# Antibody substitutions against a DUF1798 family protein from Bacillaceae

Target, a DUF1798 family protein: MSKTEALALTEQMLKLLDEINDLYEEVRATKKECDFTNEVEPFAKKADELTDSWQQRIEAVIQNEQGHFTGERHVGQVVENIRQLSVQAFYWSTSYSRFKGYLQSTQFLLKTMERQLKESE

Starting Fv (heavy chain H: and light chain L:, each numbered sequentially; unprefixed residues are the target's): VH: QVQLQESGGDLVKPGGSLRLSCAASGFTLSNYEMNWVRQAPGKGLEWLSSIDDYDDDINYADSVKGRFTISRDNAKNSLYLQMNSLRAEDTAVYYCARINLGDRGSYGLQYWGQGTLVTVSS VL: QSALTQPPSASGSPGQSVTISCTGTSSYVLYRFPVSWYQQHPGKAPKLMIYENSNRPSGVPDRFSGSKSGNTASLTVSGLQAEDEADYFCSSLNLDPQIVFGGGTKLTVL

Computed backbone of the complex, before any changes:
Amino acid sequence: MSKTEALALTEQMLKLLDEINDLYEEVRATKKECDFTNEVEPFAKKADELTDSWQQRIEAVIQNEQGHFTGERHVGQVVENIRQLSVQAFYWSTSYSRFKGYLQSTQFLLKTMERQLKESE
Amino acid sequence: QVQLQESGGDLVKPGGSLRLSCAASGFTLSNYEMNWVRQAPGKGLEWLSSIDDYDDDINYADSVKGRFTISRDNAKNSLYLQMNSLRAEDTAVYYCARINLGDRGSYGLQYWGQGTLVTVSS
Amino acid sequence: QSALTQPPSASGSPGQSVTISCTGTSSYVLYRFPVSWYQQHPGKAPKLMIYENSNRPSGVPDRFSGSKSGNTASLTVSGLQAEDEADYFCSSLNLDPQIVFGGGTKLTVL
Repeated sequence: MSKTEALALTEQMLKLLDEINDLYEEVRATKKECDFTNEVEPFAKKADELTDSWQQRIEAVIQNEQGHFTGERHVGQVVENIRQLSVQAFYWSTSYSRFKGYLQSTQFLLKTMERQLKESE
Repeated sequence: QVQLQESGGDLVKPGGSLRLSCAASGFTLSNYEMNWVRQAPGKGLEWLSSIDDYDDDINYADSVKGRFTISRDNAKNSLYLQMNSLRAEDTAVYYCARINLGDRGSYGLQYWGQGTLVTVSS
Repeated sequence: QSALTQPPSASGSPGQSVTISCTGTSSYVLYRFPVSWYQQHPGKAPKLMIYENSNRPSGVPDRFSGSKSGNTASLTVSGLQAEDEADYFCSSLNLDPQIVFGGGTKLTVL
């Protein structure tokens, strides 16, 4: 039950990262000026809600697996990266290389956790 | 070894111009975001400008926008800061800086030159 | 004014711990953006001590630690030594986004 929910949320987190990337590519290409209150903040809060639910579930799995997951620090890194990326995607002046670096690192961590969750089922 | 060395600091009068250079060794400068940061005597650090490694996108702090121009010369592996319309408040030590060795998103500036002093005085 | 607020000074005795705070002037900035910390001795360039809130570059002793909670970041120096006497600057981003620095904290070792 909890591993199934953690896996589903991990897959939703990966879809969120794809959405964040698509948003940034469009904003970068068009140099669109986005409104913070009406566009940025609502998206970031929605991303926060998914990320908080994911964190709660993945941390519960880690506690129940008694050393199966060694990456509690990686959970925090995913959370921090998405809090940053969900805002930075709206600003065309965000460094392309830095944005892609955070995005790819976060994808790697989530795909690693997805694989671990599938293998333990 | 990654090294950065600034040069070109001088005494200039208000309204004058000056070009700073930053020679890089131990890495290819065009592969990294490069930054200029200054520090007025006895004061804190102020970020001024960056040039992006991907498409040479440039950002400036409001305090220098329109007066300062960042550029680089890949053949010389060097970064430049052209400073025009200088004011007394531009008096500072000027540093060039590069991000840390991590290749995955970071805002930490790990490599700094020793700085070059610019004095703007009548 | 600086987008990041630090106390102007801090002090501690050798062997003790000192914590330096850094708070965003907007309640939003440090919740979202990573924090770096720099040490600067007089006449020297800044040295990166902490990046990405809590990571140490190679060569930085583990008695330097960083953390962030909400809109406040902290640098803790444990096992305080005479050479730790320096200025310390926090750094992060504003919403433009651009790199910003705190005003600095002068750490005195008593």

Every structure and outcome here was a computed prediction, and none was measured in the lab.

## Step 1: L:L95P

Binding computed for L:L95P was essentially unaltered from the starting design, the template against which it was judged. L:Leu95, in CDR-L3, had packed against Phe36 in a target loop. The shorter, more rigid proline lay against Tyr91 instead, and L:Pro34 lost its contact with Gln84. Trading one aromatic partner for another may have evened things out, and the leucine stayed.

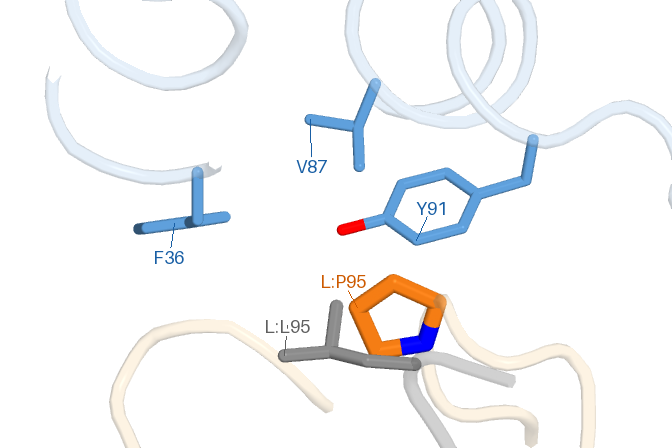
L:L95P near Phe36, Val87 and Tyr91, with the old side chain in gray, the new one in orange and target residues in blue. Dashes in these pictures mark polar contacts in a single prediction; only those that persist from model to model count as bonds in the text.

## Step 2: H:S106D

H:S106D was flagged as making little difference to predicted affinity. H:Ser106, in CDR-H3, had made a backbone hydrogen bond to Arg98, whereas aspartate only grazed Arg98 and Tyr102. A carboxylate beside an arginine looks attractive, but no salt bridge formed, and the template was unchanged.

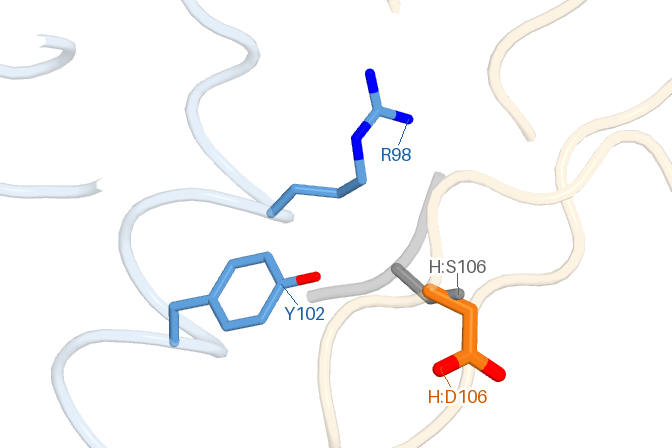
H:S106D beside Arg98 and Tyr102.

## Step 3: L:Y28R and L:N53Y

The predicted effect of L:Y28R with L:N53Y, judged against the template, was a large reduction in binding. In CDR-L1, arginine still leaned on Phe36 as the tyrosine had. In CDR-L2, L:Asn53 had hardly reached Glu80, while the new tyrosine packed on it and formed a hydrogen bond. H:Asp52 gained a hydrogen bond to the Tyr96 backbone, and L:Arg32 lost its bond to Ser86.

These contacts did not account for so large a drop. Arginine may have been a poor stand-in for an aromatic ring beside Phe36, but neither substitution was tested alone, and both were discarded.

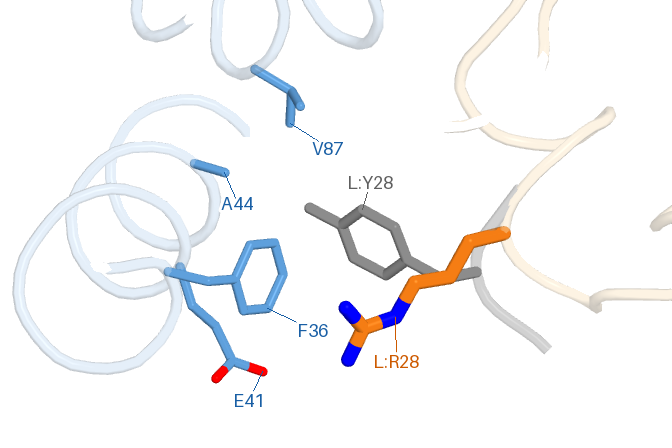
L:Y28R among Phe36, Glu41, Ala44 and Val87.

## Step 4: H:R104Y and L:F33L

For H:R104Y with L:F33L, the computed binding was weaker. H:Arg104, in CDR-H3, had hydrogen-bonded to the target's Gln104, but tyrosine merely brushed His74, Tyr102 and Ser105. In CDR-L1, leucine preserved the packing of L:Phe33 on Gln84 and Gln88. The hydrogen bonds from H:Tyr107 to Gln88 and from L:Arg32 to Ser86 also disappeared. The combined polar losses may have mattered, though the blame could not be assigned to either substitution. Neither was kept.

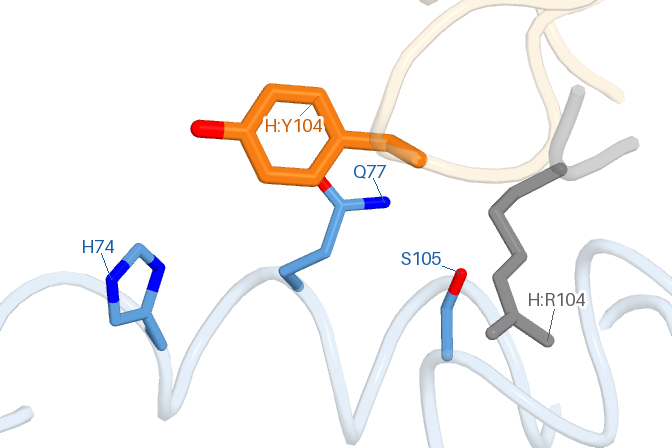
H:R104Y near His74, Gln77 and Ser105, with the old binder superimposed on the new pose.

## Step 5: H:Y107L

The prediction flagged H:Y107L as roughly neutral for affinity. H:Tyr107, in CDR-H3, had packed on Arg98 and Tyr102 and hydrogen-bonded to Gln88. Leucine retained only the Arg98 packing, which suggested that the ring and its hydroxyl were dispensable. With nothing gained, the template kept its tyrosine.

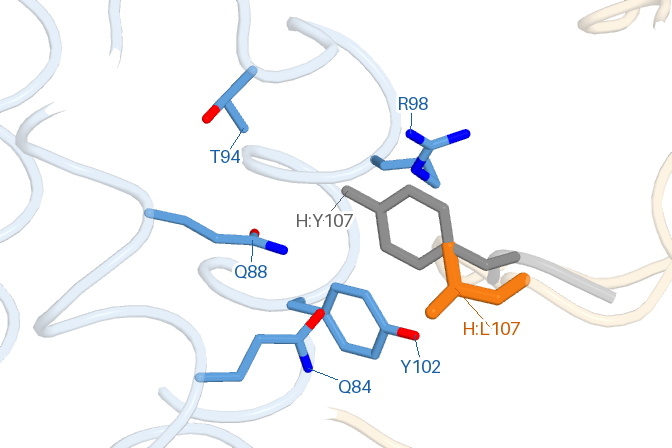
H:Y107L with Gln84, Gln88, Thr94, Arg98 and Tyr102.

## Step 6: H:G105R and H:Y107W

Against the template, the modelled effect of H:G105R with H:Y107W on binding was neutral. H:Gly105, in CDR-H3, had made a backbone hydrogen bond to Tyr102; arginine lost it and made only glancing contact with Arg98 and Tyr102. Tryptophan stayed on Arg98, gave up the Tyr102 packing and hydrogen-bonded to Gln84 in place of Gln88. The loop seemed to accommodate the extra bulk without profiting from it, and the pair was set aside.

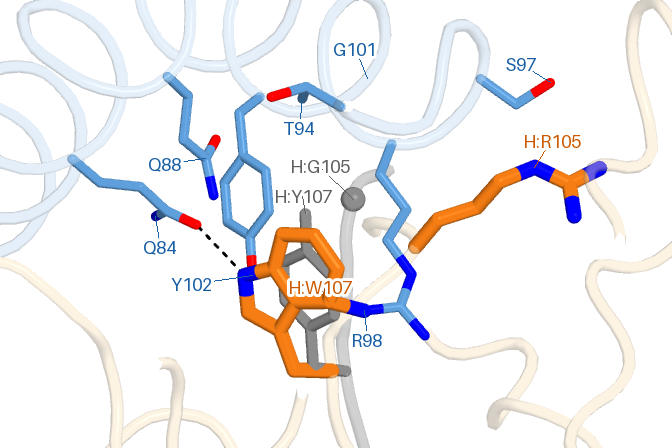
H:Y107W and H:G105R near Gln84, Gln88, Arg98 and Tyr102.

## Step 7: L:Y28F

L:Y28F was computed to bind much as the template did. Phenylalanine kept the tyrosine's contact with Phe36 and also packed on Glu41 and Val87, while the framework residue L:Lys68 lost its salt bridge with Glu80. The hydroxyl appeared unnecessary, or its loss was offset by the broader packing. Tyrosine was retained.

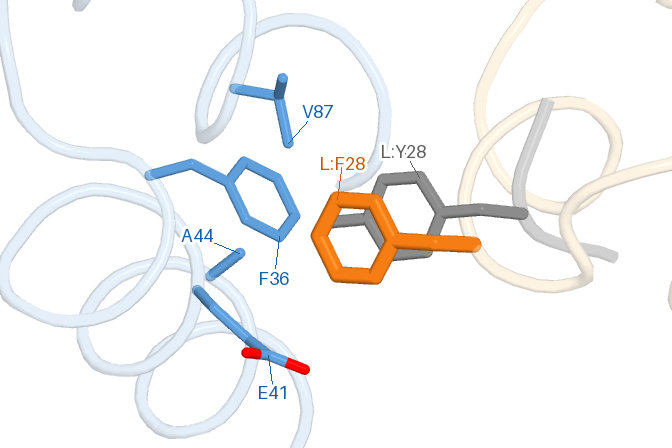
L:Y28F among Phe36, Glu41, Ala44 and Val87.

## Step 8: H:Y107W

On its own, H:Y107W was flagged as unlikely to shift predicted affinity. The indole again packed on Arg98 and hydrogen-bonded to Gln84, abandoning the tyrosine's contacts with Gln88 and Tyr102. Elsewhere, H:Asp52 picked up packing on Ser95 and H:Arg104 a hydrogen bond to Gln77. Tyrosine, leucine and tryptophan all lay against Arg98, so that shared contact may have been what the position needed. The template stood.

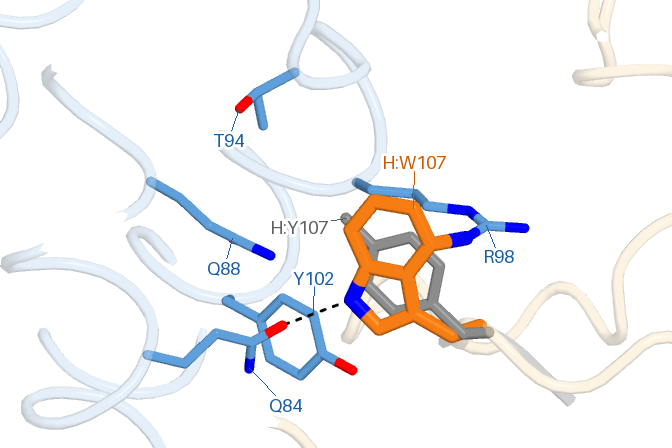
H:Y107W with Gln84, Gln88, Thr94, Arg98 and Tyr102.

## Step 9: H:D57S and L:F33G

The predicted effect of H:D57S with L:F33G was an improvement in binding, and the pair became the new template. H:Asp57, in CDR-H2, had formed a salt bridge with Arg28, which serine scarcely reached. Glycine gave up the packing of L:Phe33 on Gln84 and Gln88 and found no stable partner. The hydrogen bond from H:Tyr107 to Gln88 and the packing of L:Pro34 on Gln84 went too.

A list of losses could not explain a gain. H:Asp52 and H:Asp55 already engaged Arg28, so removing a neighboring carboxylate may have eased repulsion within the loop. Alternatively, glycine may have let CDR-L1 settle more comfortably. No variant separated the two substitutions.

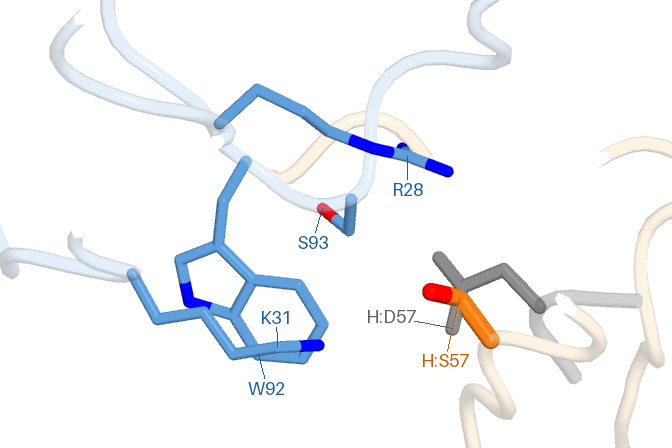
H:D57S near Arg28, Lys31, Trp92 and Ser93.

## Step 10: H:D52E

Tighter binding was computed for H:D52E, which was carried into the template. Aspartate at this CDR-H2 position had formed a salt bridge with Arg28. Glutamate kept it, and added packing on Ser95 and a hydrogen bond to the Tyr96 backbone. The extra methylene probably let the carboxylate serve both the arginine and the nearby main chain with less strain. Aspartate had made each of those extra contacts in an earlier variant, so the advantage may have lain in making them together.

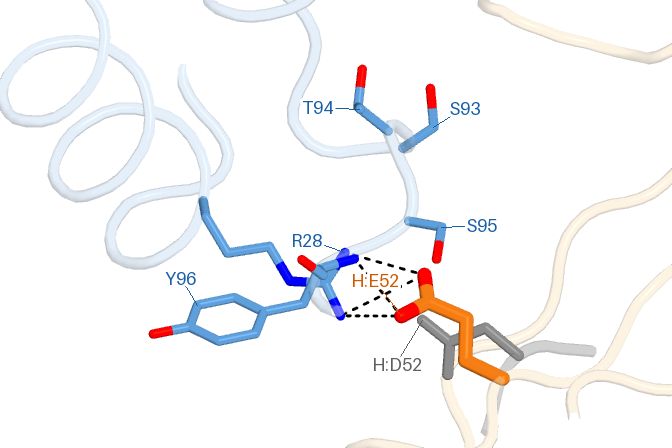
H:D52E with Arg28, Ser93, Thr94, Ser95 and Tyr96.

## Step 11: H:G105A and L:L95P

H:G105A with L:L95P was flagged as leaving predicted affinity about where it was. Alanine exchanged the glycine's backbone hydrogen bond to Tyr102 for packing on Arg98. Proline left Phe36 and this time only skimmed Val87 and Tyr91. L:Tyr28 gained packing on Val87, but hydrogen bonds were lost from H:Asn59 to the Ser93 backbone and from L:Arg32 to Ser86. Proline's tolerance even without firm Tyr91 packing suggested that L:95 contributed little. Neither substitution was adopted.

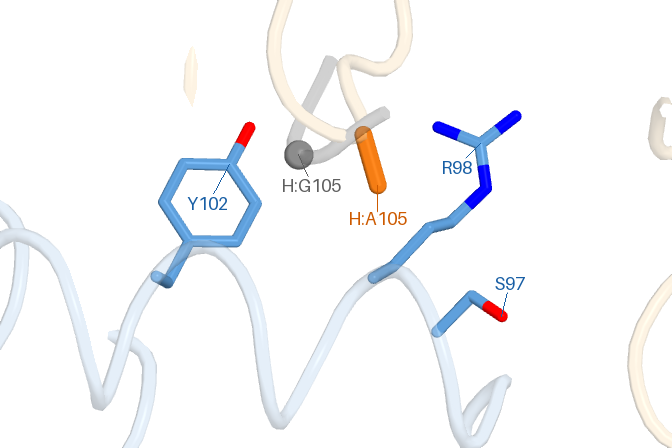
H:G105A beside Ser97, Arg98 and Tyr102.

## Step 12: H:E33Q and H:D55Y

Relative to the template, H:E33Q with H:D55Y brought a large reduction in predicted binding. In CDR-H1, the salt bridge from H:Glu33 to Arg98 became a neutral hydrogen bond. In CDR-H2, tyrosine lost the salt bridge from H:Asp55 to Arg28 and made no lasting contact. The disruption spread along that loop: H:Glu52 lost its salt bridge with Arg28, H:Asp53 its hydrogen bond to Ser97, and H:Tyr54 its packing on Tyr96.

Removing a charge partner from both arginines at once probably loosened this whole side of the interface, although each substitution's share was unknown. Both were rejected.

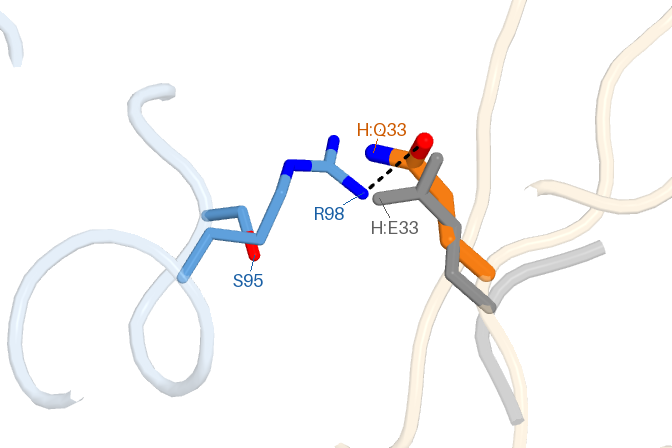
H:E33Q near Ser95 and Arg98.

## Step 13: H:G105A

For H:G105A alone, computed binding was about the same as the template's. Here alanine preserved the glycine's backbone hydrogen bond to Tyr102 and added packing on Gly101 and Tyr102, while L:Tyr28 again reached Val87. There seemed to be room for a methyl group but little reward for it, so glycine remained.

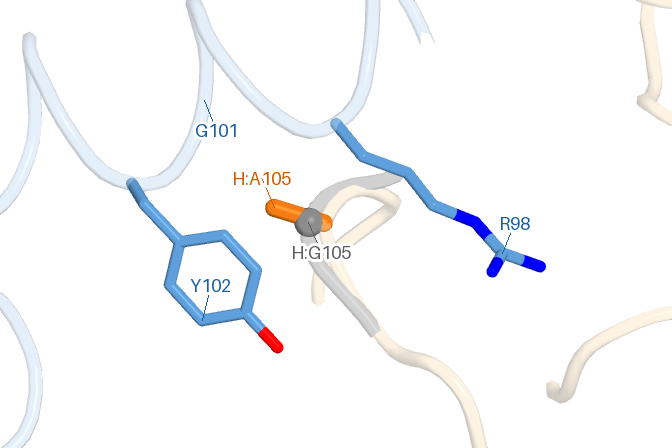
H:G105A with Arg98, Gly101 and Tyr102.

## Step 14: H:Y54E

H:Y54E was flagged for a loss of predicted affinity and was not kept. H:Tyr54, in CDR-H2, had packed on Tyr96, and glutamate did too, so the identity of the partner did not explain the result. A flexible, charged side chain probably covered that ring less well than another aromatic. It also put more negative charge among H:Glu52, H:Asp53 and H:Asp55.

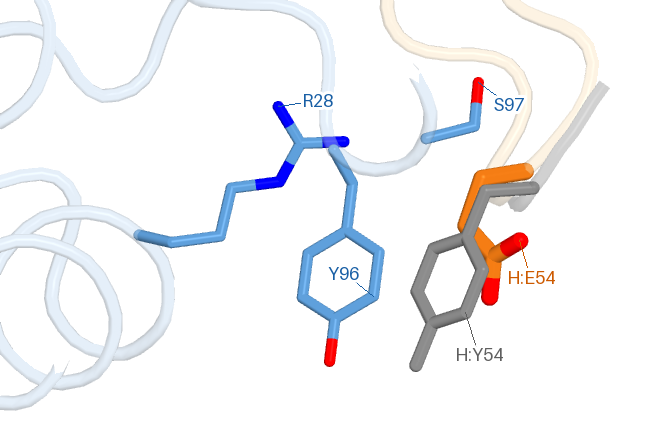
H:Y54E beside Arg28, Tyr96 and Ser97.

## The final design: H:D52E, H:D57S and L:F33G

The best design was the template from step 10. It was predicted to bind far better than the starting Fv, with a confidently modelled interface in which H:Ser57 hydrogen-bonded to Arg28.

Final sequence: VH: QVQLQESGGDLVKPGGSLRLSCAASGFTLSNYEMNWVRQAPGKGLEWLSSIEDYDDSINYADSVKGRFTISRDNAKNSLYLQMNSLRAEDTAVYYCARINLGDRGSYGLQYWGQGTLVTVSS VL: QSALTQPPSASGSPGQSVTISCTGTSSYVLYRGPVSWYQQHPGKAPKLMIYENSNRPSGVPDRFSGSKSGNTASLTVSGLQAEDEADYFCSSLNLDPQIVFGGGTKLTVL

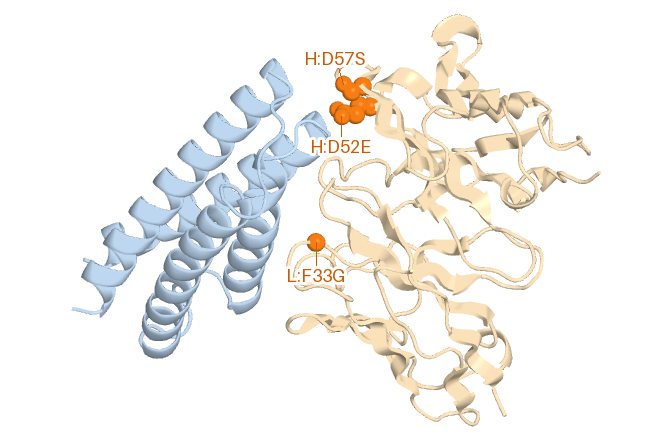
The final complex, with the target in pale blue, the binder in pale orange and side chains that differ from the start as orange spheres.

## What the predictions favored

The predictions favored well-placed acids opposite the target's arginines: H:Glu33 at Arg98, and H:Glu52 and H:Asp55 at Arg28. The clearest single gain came from glutamate's longer reach at H:52. Beside these, H:Asp53 bonded to Ser97, and Tyr96 was better served by aromatic H:Tyr54 than by glutamate. Small residues at H:57 and L:33 were favored as a pair.

On the light chain, the final model placed an aromatic at L:28 against Phe36, L:Tyr31 on Arg83, and L:Arg32 against Asp48, Arg83, Ser86 and Val87. The latter two residues were never varied, so their importance rested on contacts alone. H:105, H:106, H:107 and L:95 tolerated the substitutions tried without benefiting.

The predictions argued against neutralizing H:33 and H:55 together, replacing the H:54 ring with an acid, and combining L:Y28R with L:N53Y or H:R104Y with L:F33L. Extra contacts alone were a poor guide to predicted binding.